Designing a minibinder against a class I SAM-dependent methyltransferase

Target sequence: MEDIRILDACCGSRMFWFDKKEPHTTYMDRREEEFEIHKKKINVKPDIVADFRDMPFDDETFNLVVFDPPHLLWAGQKSFMRAQYGQLDLLTWRLDLQQGFEECFRVLKTGGTLIFKWSDAQVNVKEILELVPQTFLCFFIGYSFVECIAGKDKKDDQ

Starting binder sequence: NYMELKVTPAELRAAMARSDDRILIILYLAIAILKRHPTPENRRLARILERQAEEMRRALERR

Predicted complex (target, then binder):
């Protein structure tokens, strides 16, 4: 059996993935639900229903973690973006994201990679990255969506 | 401390020509950016990402 393991910690309808059944990936989300927005069906069907603030995995389980949490603090109840990505708590989102990053790095193996996806539409990614001590490379593939990448360094684990 | 850059359509097309896998595409783009800005921290990250990309590539090819 191959030893590479990937976590998608907020998988949603798996829009991150070109192949939505990638065999090395565990798909996790707090939600398990089906929506219909503008006659389009959206399915959130994770392998594991769990909260990214308290992940049901041991330390150093995954080689790579994708963390694509909800980007929105405010959205209309019938918003397509809210249905696709969910919504953060307006009052607690800083602590929630900080706890999420701590869990991502906890379950990540030494030498592993965290990919964090964000949208600057409501909260600038700089505010998010100040919540954690790790250093990220961030780049934009398109408008408003940013990819941020960090590694788990060997000397931090010794 | 972090670096923010926009990826051109040409850069994205080049990375997509190397792989159909979204994670590999993201890793290849990040490695290219880090190599253009080779601070000691960026070199360390690039080495991590190169190992990750090679492991992923080999796993996908075994399928």
């Amino acid at each position: 059996m191959e030893d590479i393991r990937i976590l998608d910690a907020c998988c949603g309808s798996r829009m991150f993935w070109f192949d939505k059944k990638e065999p090395h990936t565990t798909y996790m989300d707090r939600r398990e639900e089906e929506f219909e927005i503008h006659k389009k069906k959206i399915n959130v069907k994770p392998d594991i229903v769990a909260d990214f603030r308290d992940m049901p995995f041991d330390d150093e389980t995954f080689n790579l973690v994708v963390f694509d949490p909800p980007h929105l603090l405010w959205a209309g109840q019938k918003s397509f973006m809210r249905a696709q990505y969910g919504q953060l708590d307006l009052l607690t989102w800083r602590l929630d994201l900080q706890q999420g990053f701590e869990e991502c790095f906890r379950v990540l193996k030494t030498g592993g990679t965290l990919i964090f996806k964000w949208s600057d539409a409501q909260v600038n990614v700089k505010e998010i990255l100040e919540l954690v001590p790790q250093t990220f490379l961030c780049f934009f593939i398109g408008y408003s969506f940013v990819e941020c990448i960090a590694g788990k360094d060997k000397k931090d684990d010794q | 401390n972090y670096m923010e850059l926009k990826v051109t359509p040409a850069e994205l097309r080049a990375a997509m020509a190397r792989s159909d896998d979204r994670i590999l595409i993201i890793l290849y783009l990040a490695i290219a950016i880090l190599k253009r800005h080779p601070t000691p921290e960026n070199r360390r990250l690039a080495r991590i990402l190169e190992r990750q990309a090679e492991e992923m590539r080999r796993a996908l090819e075994r399928r």

Every structure and binding outcome here comes from computation, and none has been measured.

1. I23W probably impairs binding severely. In the starting design, I23 on the binder's second helix nestles against target F16, W17 and L64, a patch of aromatic and aliphatic side chains. With tryptophan there, the binder can no longer be placed reliably on the target. Tryptophan is also hydrophobic, so the likely problem is shape: its broad, rigid rings need much more room than isoleucine does.

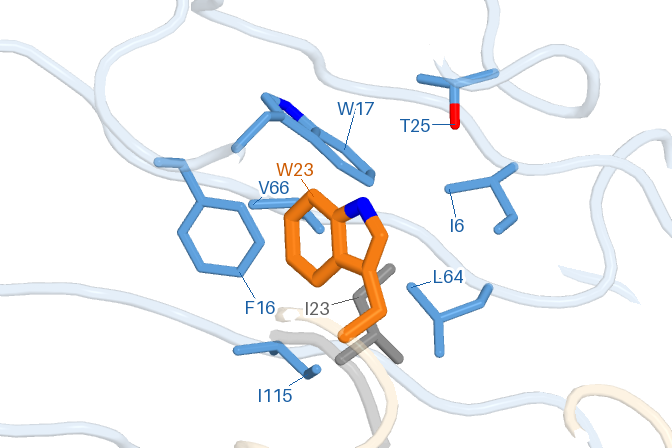
I23W overlaid on the earlier design's pose near target F16, W17 and L64, with the old side chain gray, the new one orange and target residues blue. In every panel, a dashed line is a polar contact in that particular model; the text goes by what most predictions agree on, which may be fewer bonds.

2. The predicted verdict on M56K is greatly reduced binding. M56, on the binder's third helix, lies against target I4 and I6, while the lysine variant yields no dependable complex. Both side chains are long and flexible, but lysine ends in a charge that prefers water. Pressing that charge against two isoleucines is a plausible reason for the loss.

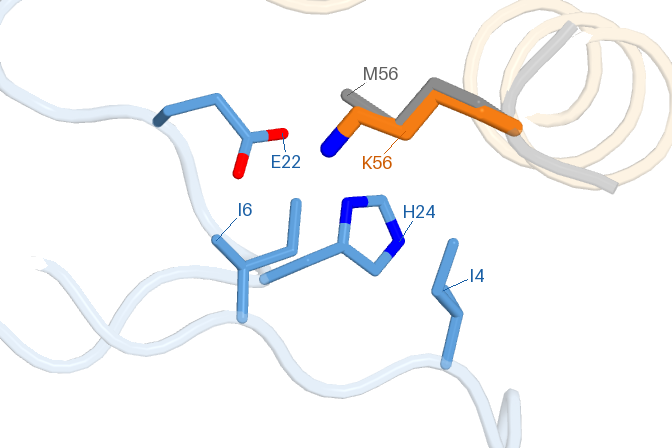
M56K overlaid on the earlier design's pose, with target I4, I6, E22 and H24.

3. Modelled binding by the I25T/L45P variant trails that of the best design so far, which is still the starting design. Neither isoleucine nor threonine at position 25, in the binder's second helix, keeps a consistent contact with the target. L45, in the third helix, grazes target L137, I149, A150 and G151, and proline gives up that light touch. Binder L29 also loses its packing on target I141. Proline lacks the backbone NH that a helix uses for hydrogen bonding and could distort this one, but the trial cannot separate the two substitutions.

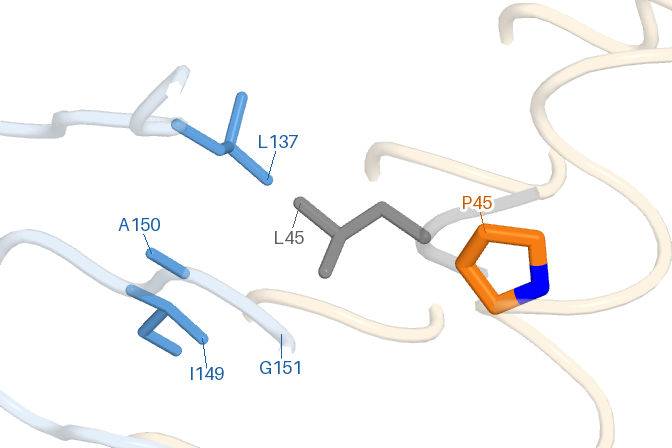
L45P beside target L137, I149, A150 and G151.

4. With N1S/E55H in place, binding is predicted to be much weaker than for the best design so far. N1, at the binder's amino terminus, only brushes target T135 and F136, and E55, on the third helix, only brushes target I4 and N63. The variant nevertheless has no convincing placement on the target. Such faint contacts do not explain so large a drop, and either substitution could be responsible.

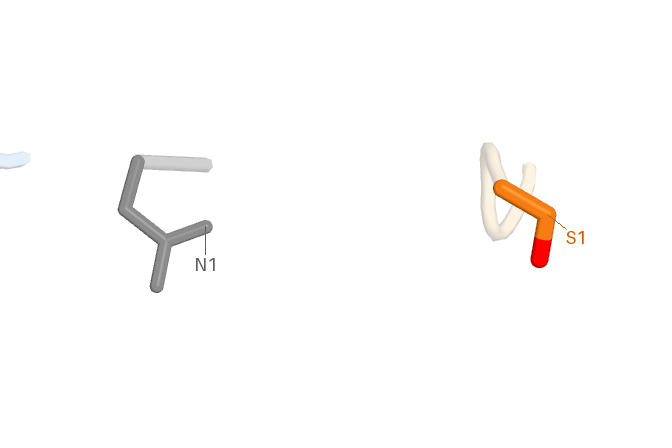
N1S overlaid on the earlier design's pose, with no target residue near enough to be drawn.

5. Predicted affinity for the I25A variant goes down. Position 25 has no lasting target contact before or after, so the effect appears to be indirect. Binder L5 picks up packing on target L137, while binder L29 loses target I141, as it does in trial 3. Both trials put a smaller residue in place of I25. The isoleucine may help hold the binder's own structure in shape, although the contacts alone do not establish this.

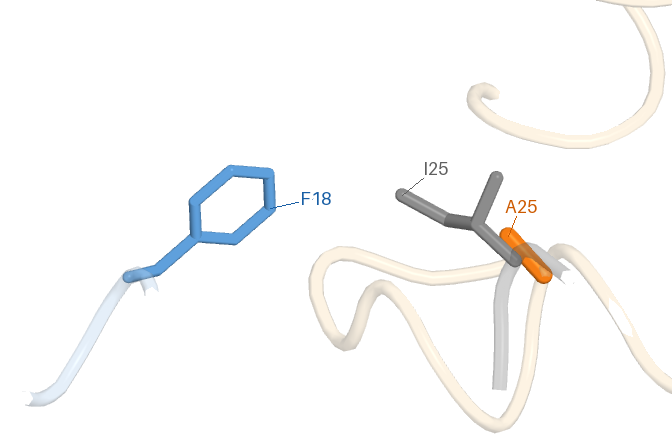
I25A with target F18 nearby.

6. On evaluation, L34Q/A59V is predicted to be highly detrimental. L34, in the binder's second helix, rests on target L137, and A59, in the third, sits at the edge of contact with target I4 and H24. No reliable complex emerges for the variant. Glutamine puts a polar amide where two leucines met, and valine adds branched bulk that suits a helix less well than alanine. Either change could do the damage.

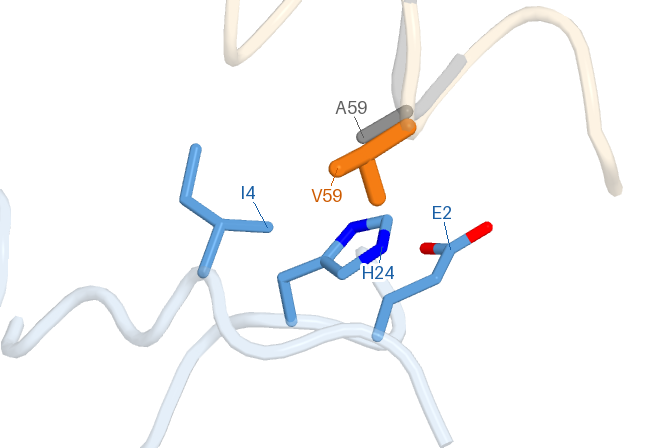
A59V overlaid on the earlier design's pose, with target E2, I4 and H24.

7. L29W probably weakens binding a great deal. From the binder's second helix, L29 leans on target F139 and I141, hydrophobic residues along one target strand. The tryptophan variant does not settle into a trustworthy pose. As at position 23, the likeliest reading is that the space between helix and target fits a medium aliphatic side chain and cannot take a large ring system.

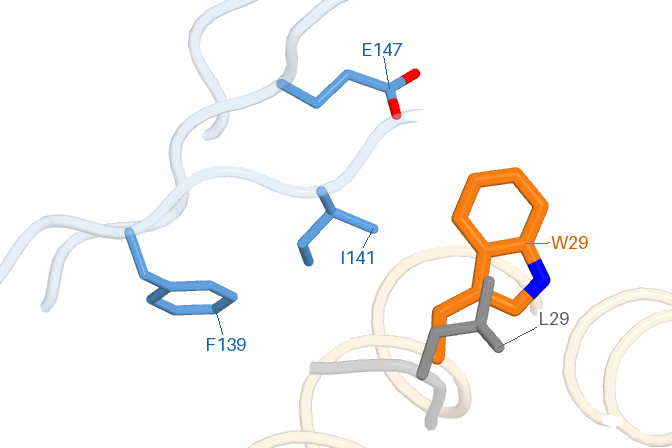
L29W beside target F139, I141 and E147.

8. The computed verdict on L5Y/Q52E is sharply reduced binding. L5, in the binder's strand, makes a backbone hydrogen bond with target C138. Q52, in the third helix, fits against target N63, L64 and T113 and hydrogen bonds to T113. The variant's position on the target is too uncertain to read contacts from. Glutamate keeps the shape of glutamine but brings a negative charge into an enclosed spot, while tyrosine adds bulk to the strand. This trial alone cannot say which matters.

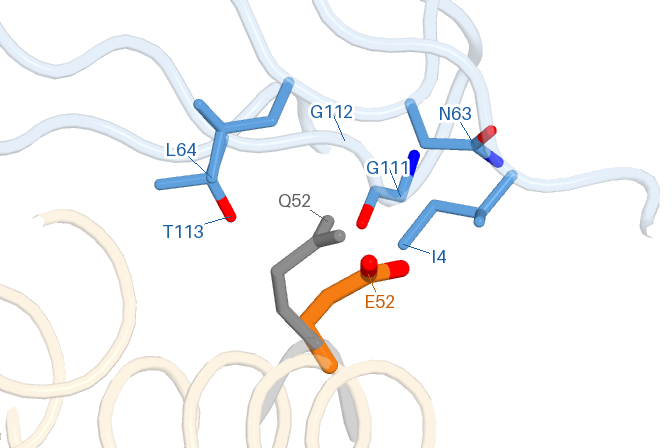
Q52E overlaid on the earlier design's pose, with target N63, L64 and T113.

9. Predicted binding by the K6L/V7N variant falls far behind that of the best design so far. K6, in the binder's strand, holds no regular target contact, whereas V7, in the loop just after it, packs against target F139. Again no credible complex forms. Setting a polar asparagine against a phenylalanine ring is a reasonable suspect, but the loss of the lysine's charge is not tested separately.

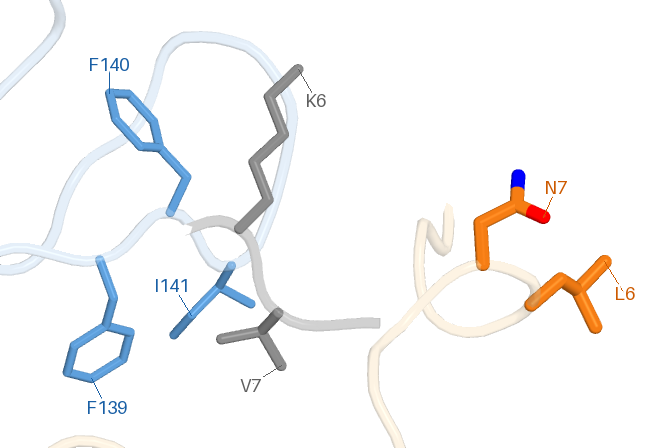
K6L/V7N overlaid on the earlier design's pose, with target F139, F140 and I141.

10. With K6R/Q52S in place, binding is expected to be stronger than for the best design so far. Arginine at binder position 6 keeps the positive charge and now just reaches target F140. Serine at 52 retains the hydrogen bond to target T113 but gives up glutamine's packing on N63, L64 and T113. Further along the third helix, binder E55 now packs on target I4, and binder R62 forms a salt bridge with target D3. A smaller residue at 52 may let this helix settle closer while keeping its polar anchor, although neither substitution can be credited alone. Both are carried forward, and this variant becomes the best design so far.

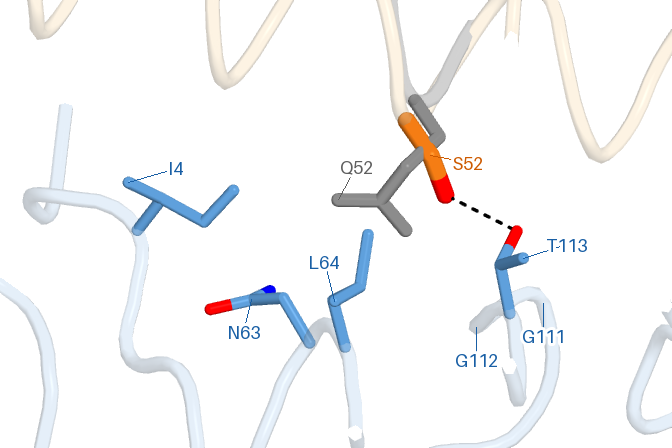
Q52S among target I4, N63, L64 and T113.

11. Predicted affinity for the R6I/I33V variant drops below that of the new best design. Isoleucine at binder position 6 loses arginine's light contact with target F140. In the second helix, I33 spans target L137 and F139, while valine, one carbon shorter, reaches only F139. Each substitution removes some contact with the same stretch of target strand, so either or both may account for the decline.

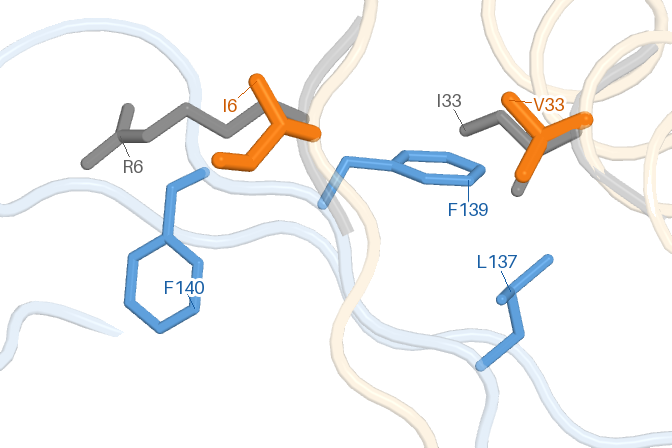
R6I/I33V beside target L137, F139 and F140.

12. The L27I/I48R variant is evaluated as strongly detrimental to predicted binding. L27, in the binder's second helix, skims target L64, T113 and I115, which isoleucine no longer does. I48, in the third helix, lies on target G151, and arginine trades that packing for a salt bridge with target D153. Binder R6 gains packing on target F140, but binder M3 loses a backbone hydrogen bond with target F136. Whichever substitution is at fault, the new salt bridge does not compensate. Charged pairs exposed to water often contribute less than close packing.

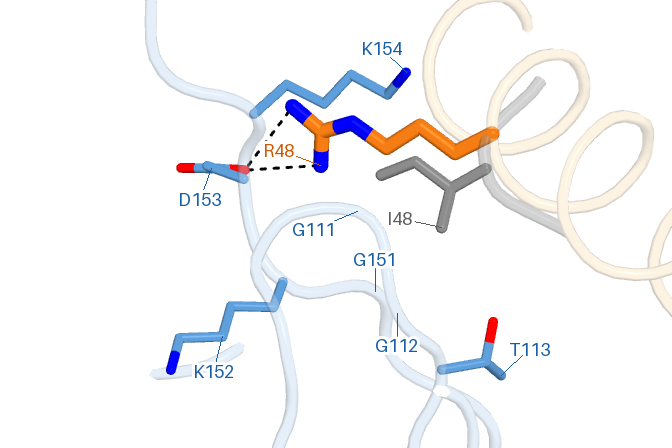
I48R near target G151, K152 and D153.

13. N1Q probably makes no real difference to binding. In the best design so far, binder N1 packs against target T135 and makes a backbone hydrogen bond with target F136. Glutamine, the same amide on a longer arm, only brushes those residues. Since the prediction hardly moves, these terminal contacts seem to count for little. The substitution is not kept.

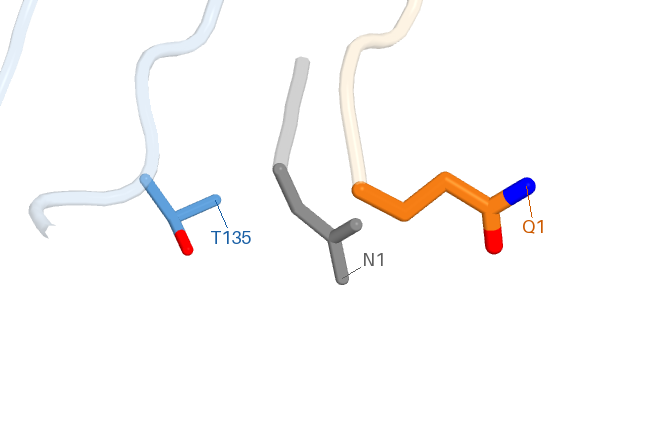
N1Q next to target T135.

14. The predicted verdict on L49M is essentially unchanged binding. L49, on the binder's third helix, sits against target T113 and I149, and methionine keeps only I149. Elsewhere, binder N1 gains a hydrogen bond to the backbone of target V132. A flexible hydrophobic residue of similar size appears to be an adequate stand-in here, but it brings no clear advantage and leucine stays.

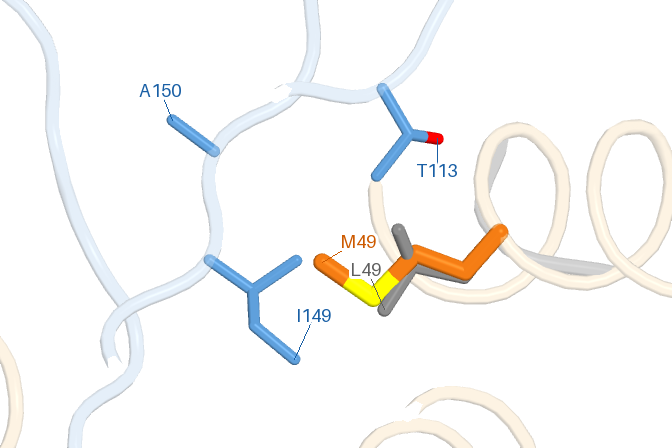
L49M beside target T113, I149 and A150.

15. Computed binding by the R22F/I23S variant lags far behind that of the best design so far. R22, in the binder's second helix, hydrogen bonds to the backbone of target F16, packs on F16 and F18, and forms a salt bridge with E147, despite lying near the like charge of target K117. Its neighbour I23 fills the patch made by target I6, F16, W17 and L64. The variant cannot be positioned with any confidence. Phenylalanine can supply neither of arginine's polar interactions, and serine is too small and polar to fill the patch, so both substitutions are plausible causes.

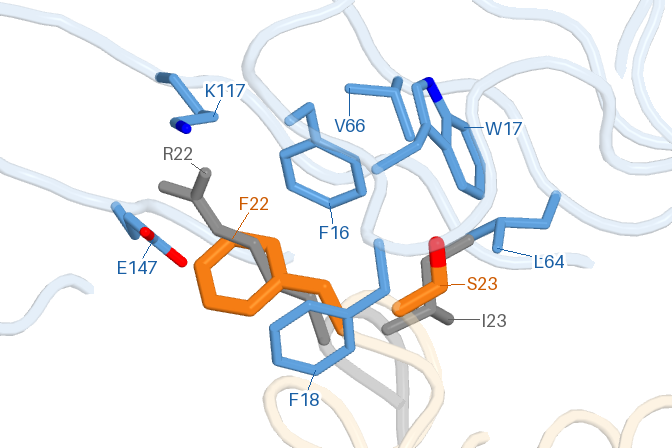
R22F/I23S overlaid on the earlier design's pose, with target F16, W17, F18, L64, K117 and E147.

16. With I26V/I48F in place, modelled binding is far weaker than for the best design so far. I26, in the binder's second helix, contacts target F16, I115 and E147. Valine keeps the last two and touches I149, but loses F16. Phenylalanine at 48 spreads from target G151 onto G111 and G112, and binder R6 gains a hydrogen bond to the backbone of target G142. More contacts need not mean a better fit: the lost F16 packing or crowding by the ring could outweigh them. Both trials that replace I48 fare badly, though neither isolates it.

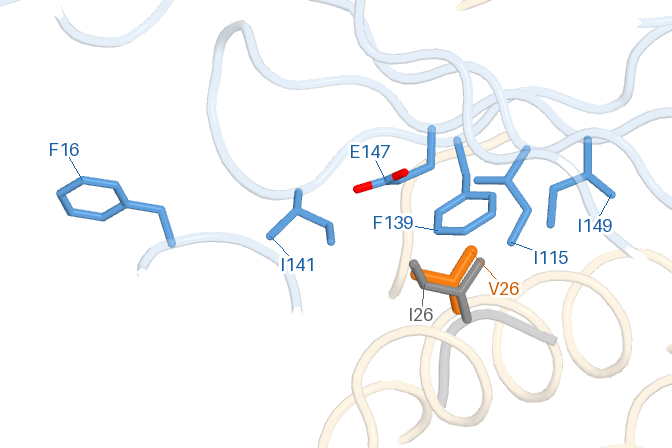
I26V among target F16, I115, E147 and I149.

17. Predicted affinity for the L34F variant falls steeply. Leucine and phenylalanine at this position in the binder's second helix both pack on target L137, so the contacts do not explain the result. The larger, flatter ring may fit poorly against the target or within the binder. Together with trial 6, this suggests that the site is sensitive to side-chain shape, and perhaps to polarity too.

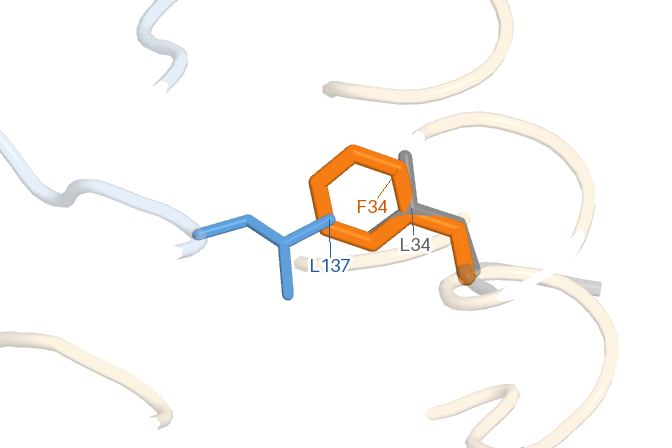
L34F against target L137.

18. On evaluation, L5Y is predicted to be beneficial. L5 joins the binder's strand to target C138 by backbone hydrogen bonding, and with tyrosine this residue bonds to the backbone of target F140 as well. The new bond belongs to the main chain, so tyrosine, which is comfortable in strands, probably helps by improving how the two strands line up. Binder L29 loses target I141, which shows that this contact can be spared. The result also points to Q52E as the likely culprit in trial 8, although the background there differs. L5Y is carried forward into the best design so far.

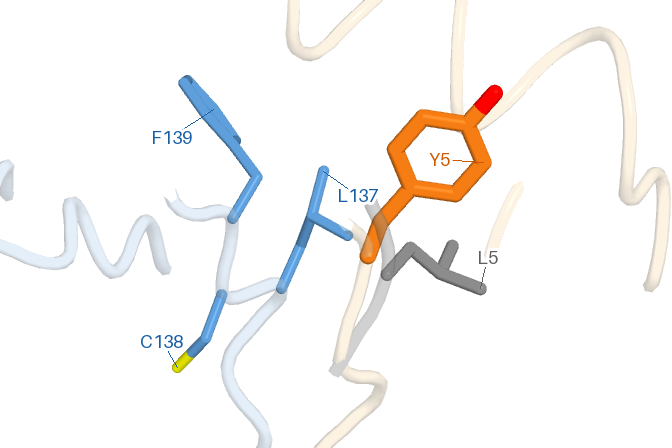
L5Y alongside target L137, C138 and F139.

19. D21N/E55R probably leaves binding about where it is. Binder position 21, in a loop, has no persistent target contact as either aspartate or asparagine. At 55, arginine keeps glutamate's packing on target I4 and adds target N63. That a charge reversal is tolerated suggests the contact relies on the side chain's hydrocarbon stem more than its tip. Neither substitution is kept.

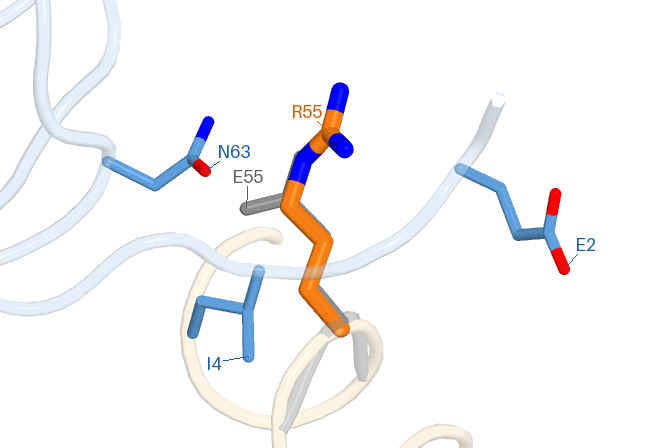
E55R near target E2, I4 and N63.

The best design overall is that of trial 18, which carries L5Y/K6R/Q52S and is predicted to bind far better than the starting design, with a confidently modelled interface.

Final binder sequence: NYMEYRVTPAELRAAMARSDDRILIILYLAIAILKRHPTPENRRLARILERSAEEMRRALERR

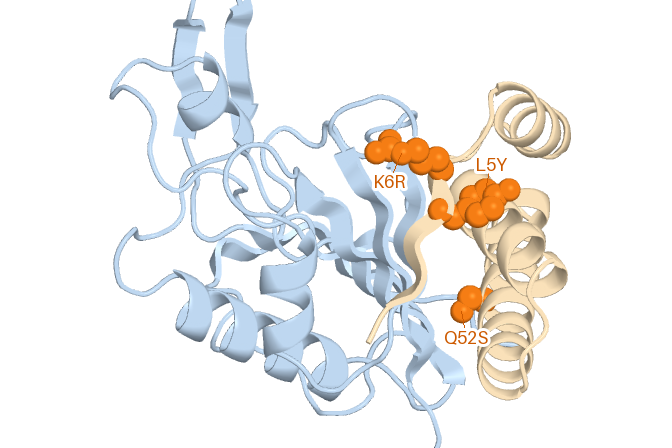
The whole final complex, with the target pale blue, the binder pale orange and the side chains that differ from the start as orange spheres.

The predictions favor a binder that lays a strand along target F136, C138 and F140, held by backbone hydrogen bonds from binder residues 1, 3, 5 and 7. Tyrosine is preferred to leucine at binder position 5, and the best design has arginine at 6 and a hydrophobic valine at 7 against target F139.

On the binder's second helix, they favor medium aliphatic side chains: I23 and I26 around target F16, and L29, I33 and L34 over target L137 and F139. Large aromatic rings at 23, 29 or 34 are the clearest things to avoid. Shortening these hydrophobic residues or making them polar also looks unfavorable, though it is tested only in pairs of substitutions. Binder R22, with its salt bridge to target E147, is worth keeping, as is I25 despite its lack of direct contact.

On the third helix, the predictions favor isoleucine at 48 against target G151, leucine or methionine at 49 against target I149, and a small, neutral hydrogen-bonding residue at 52 facing target T113. Position 56 suits hydrophobic methionine against target I4 and I6. Lysine there, and probably glutamate at 52, should be avoided. Charge is better placed toward the edge of the interface, where binder position 55 tolerates either sign and binder R62 and R63 pair with target D3 and D19.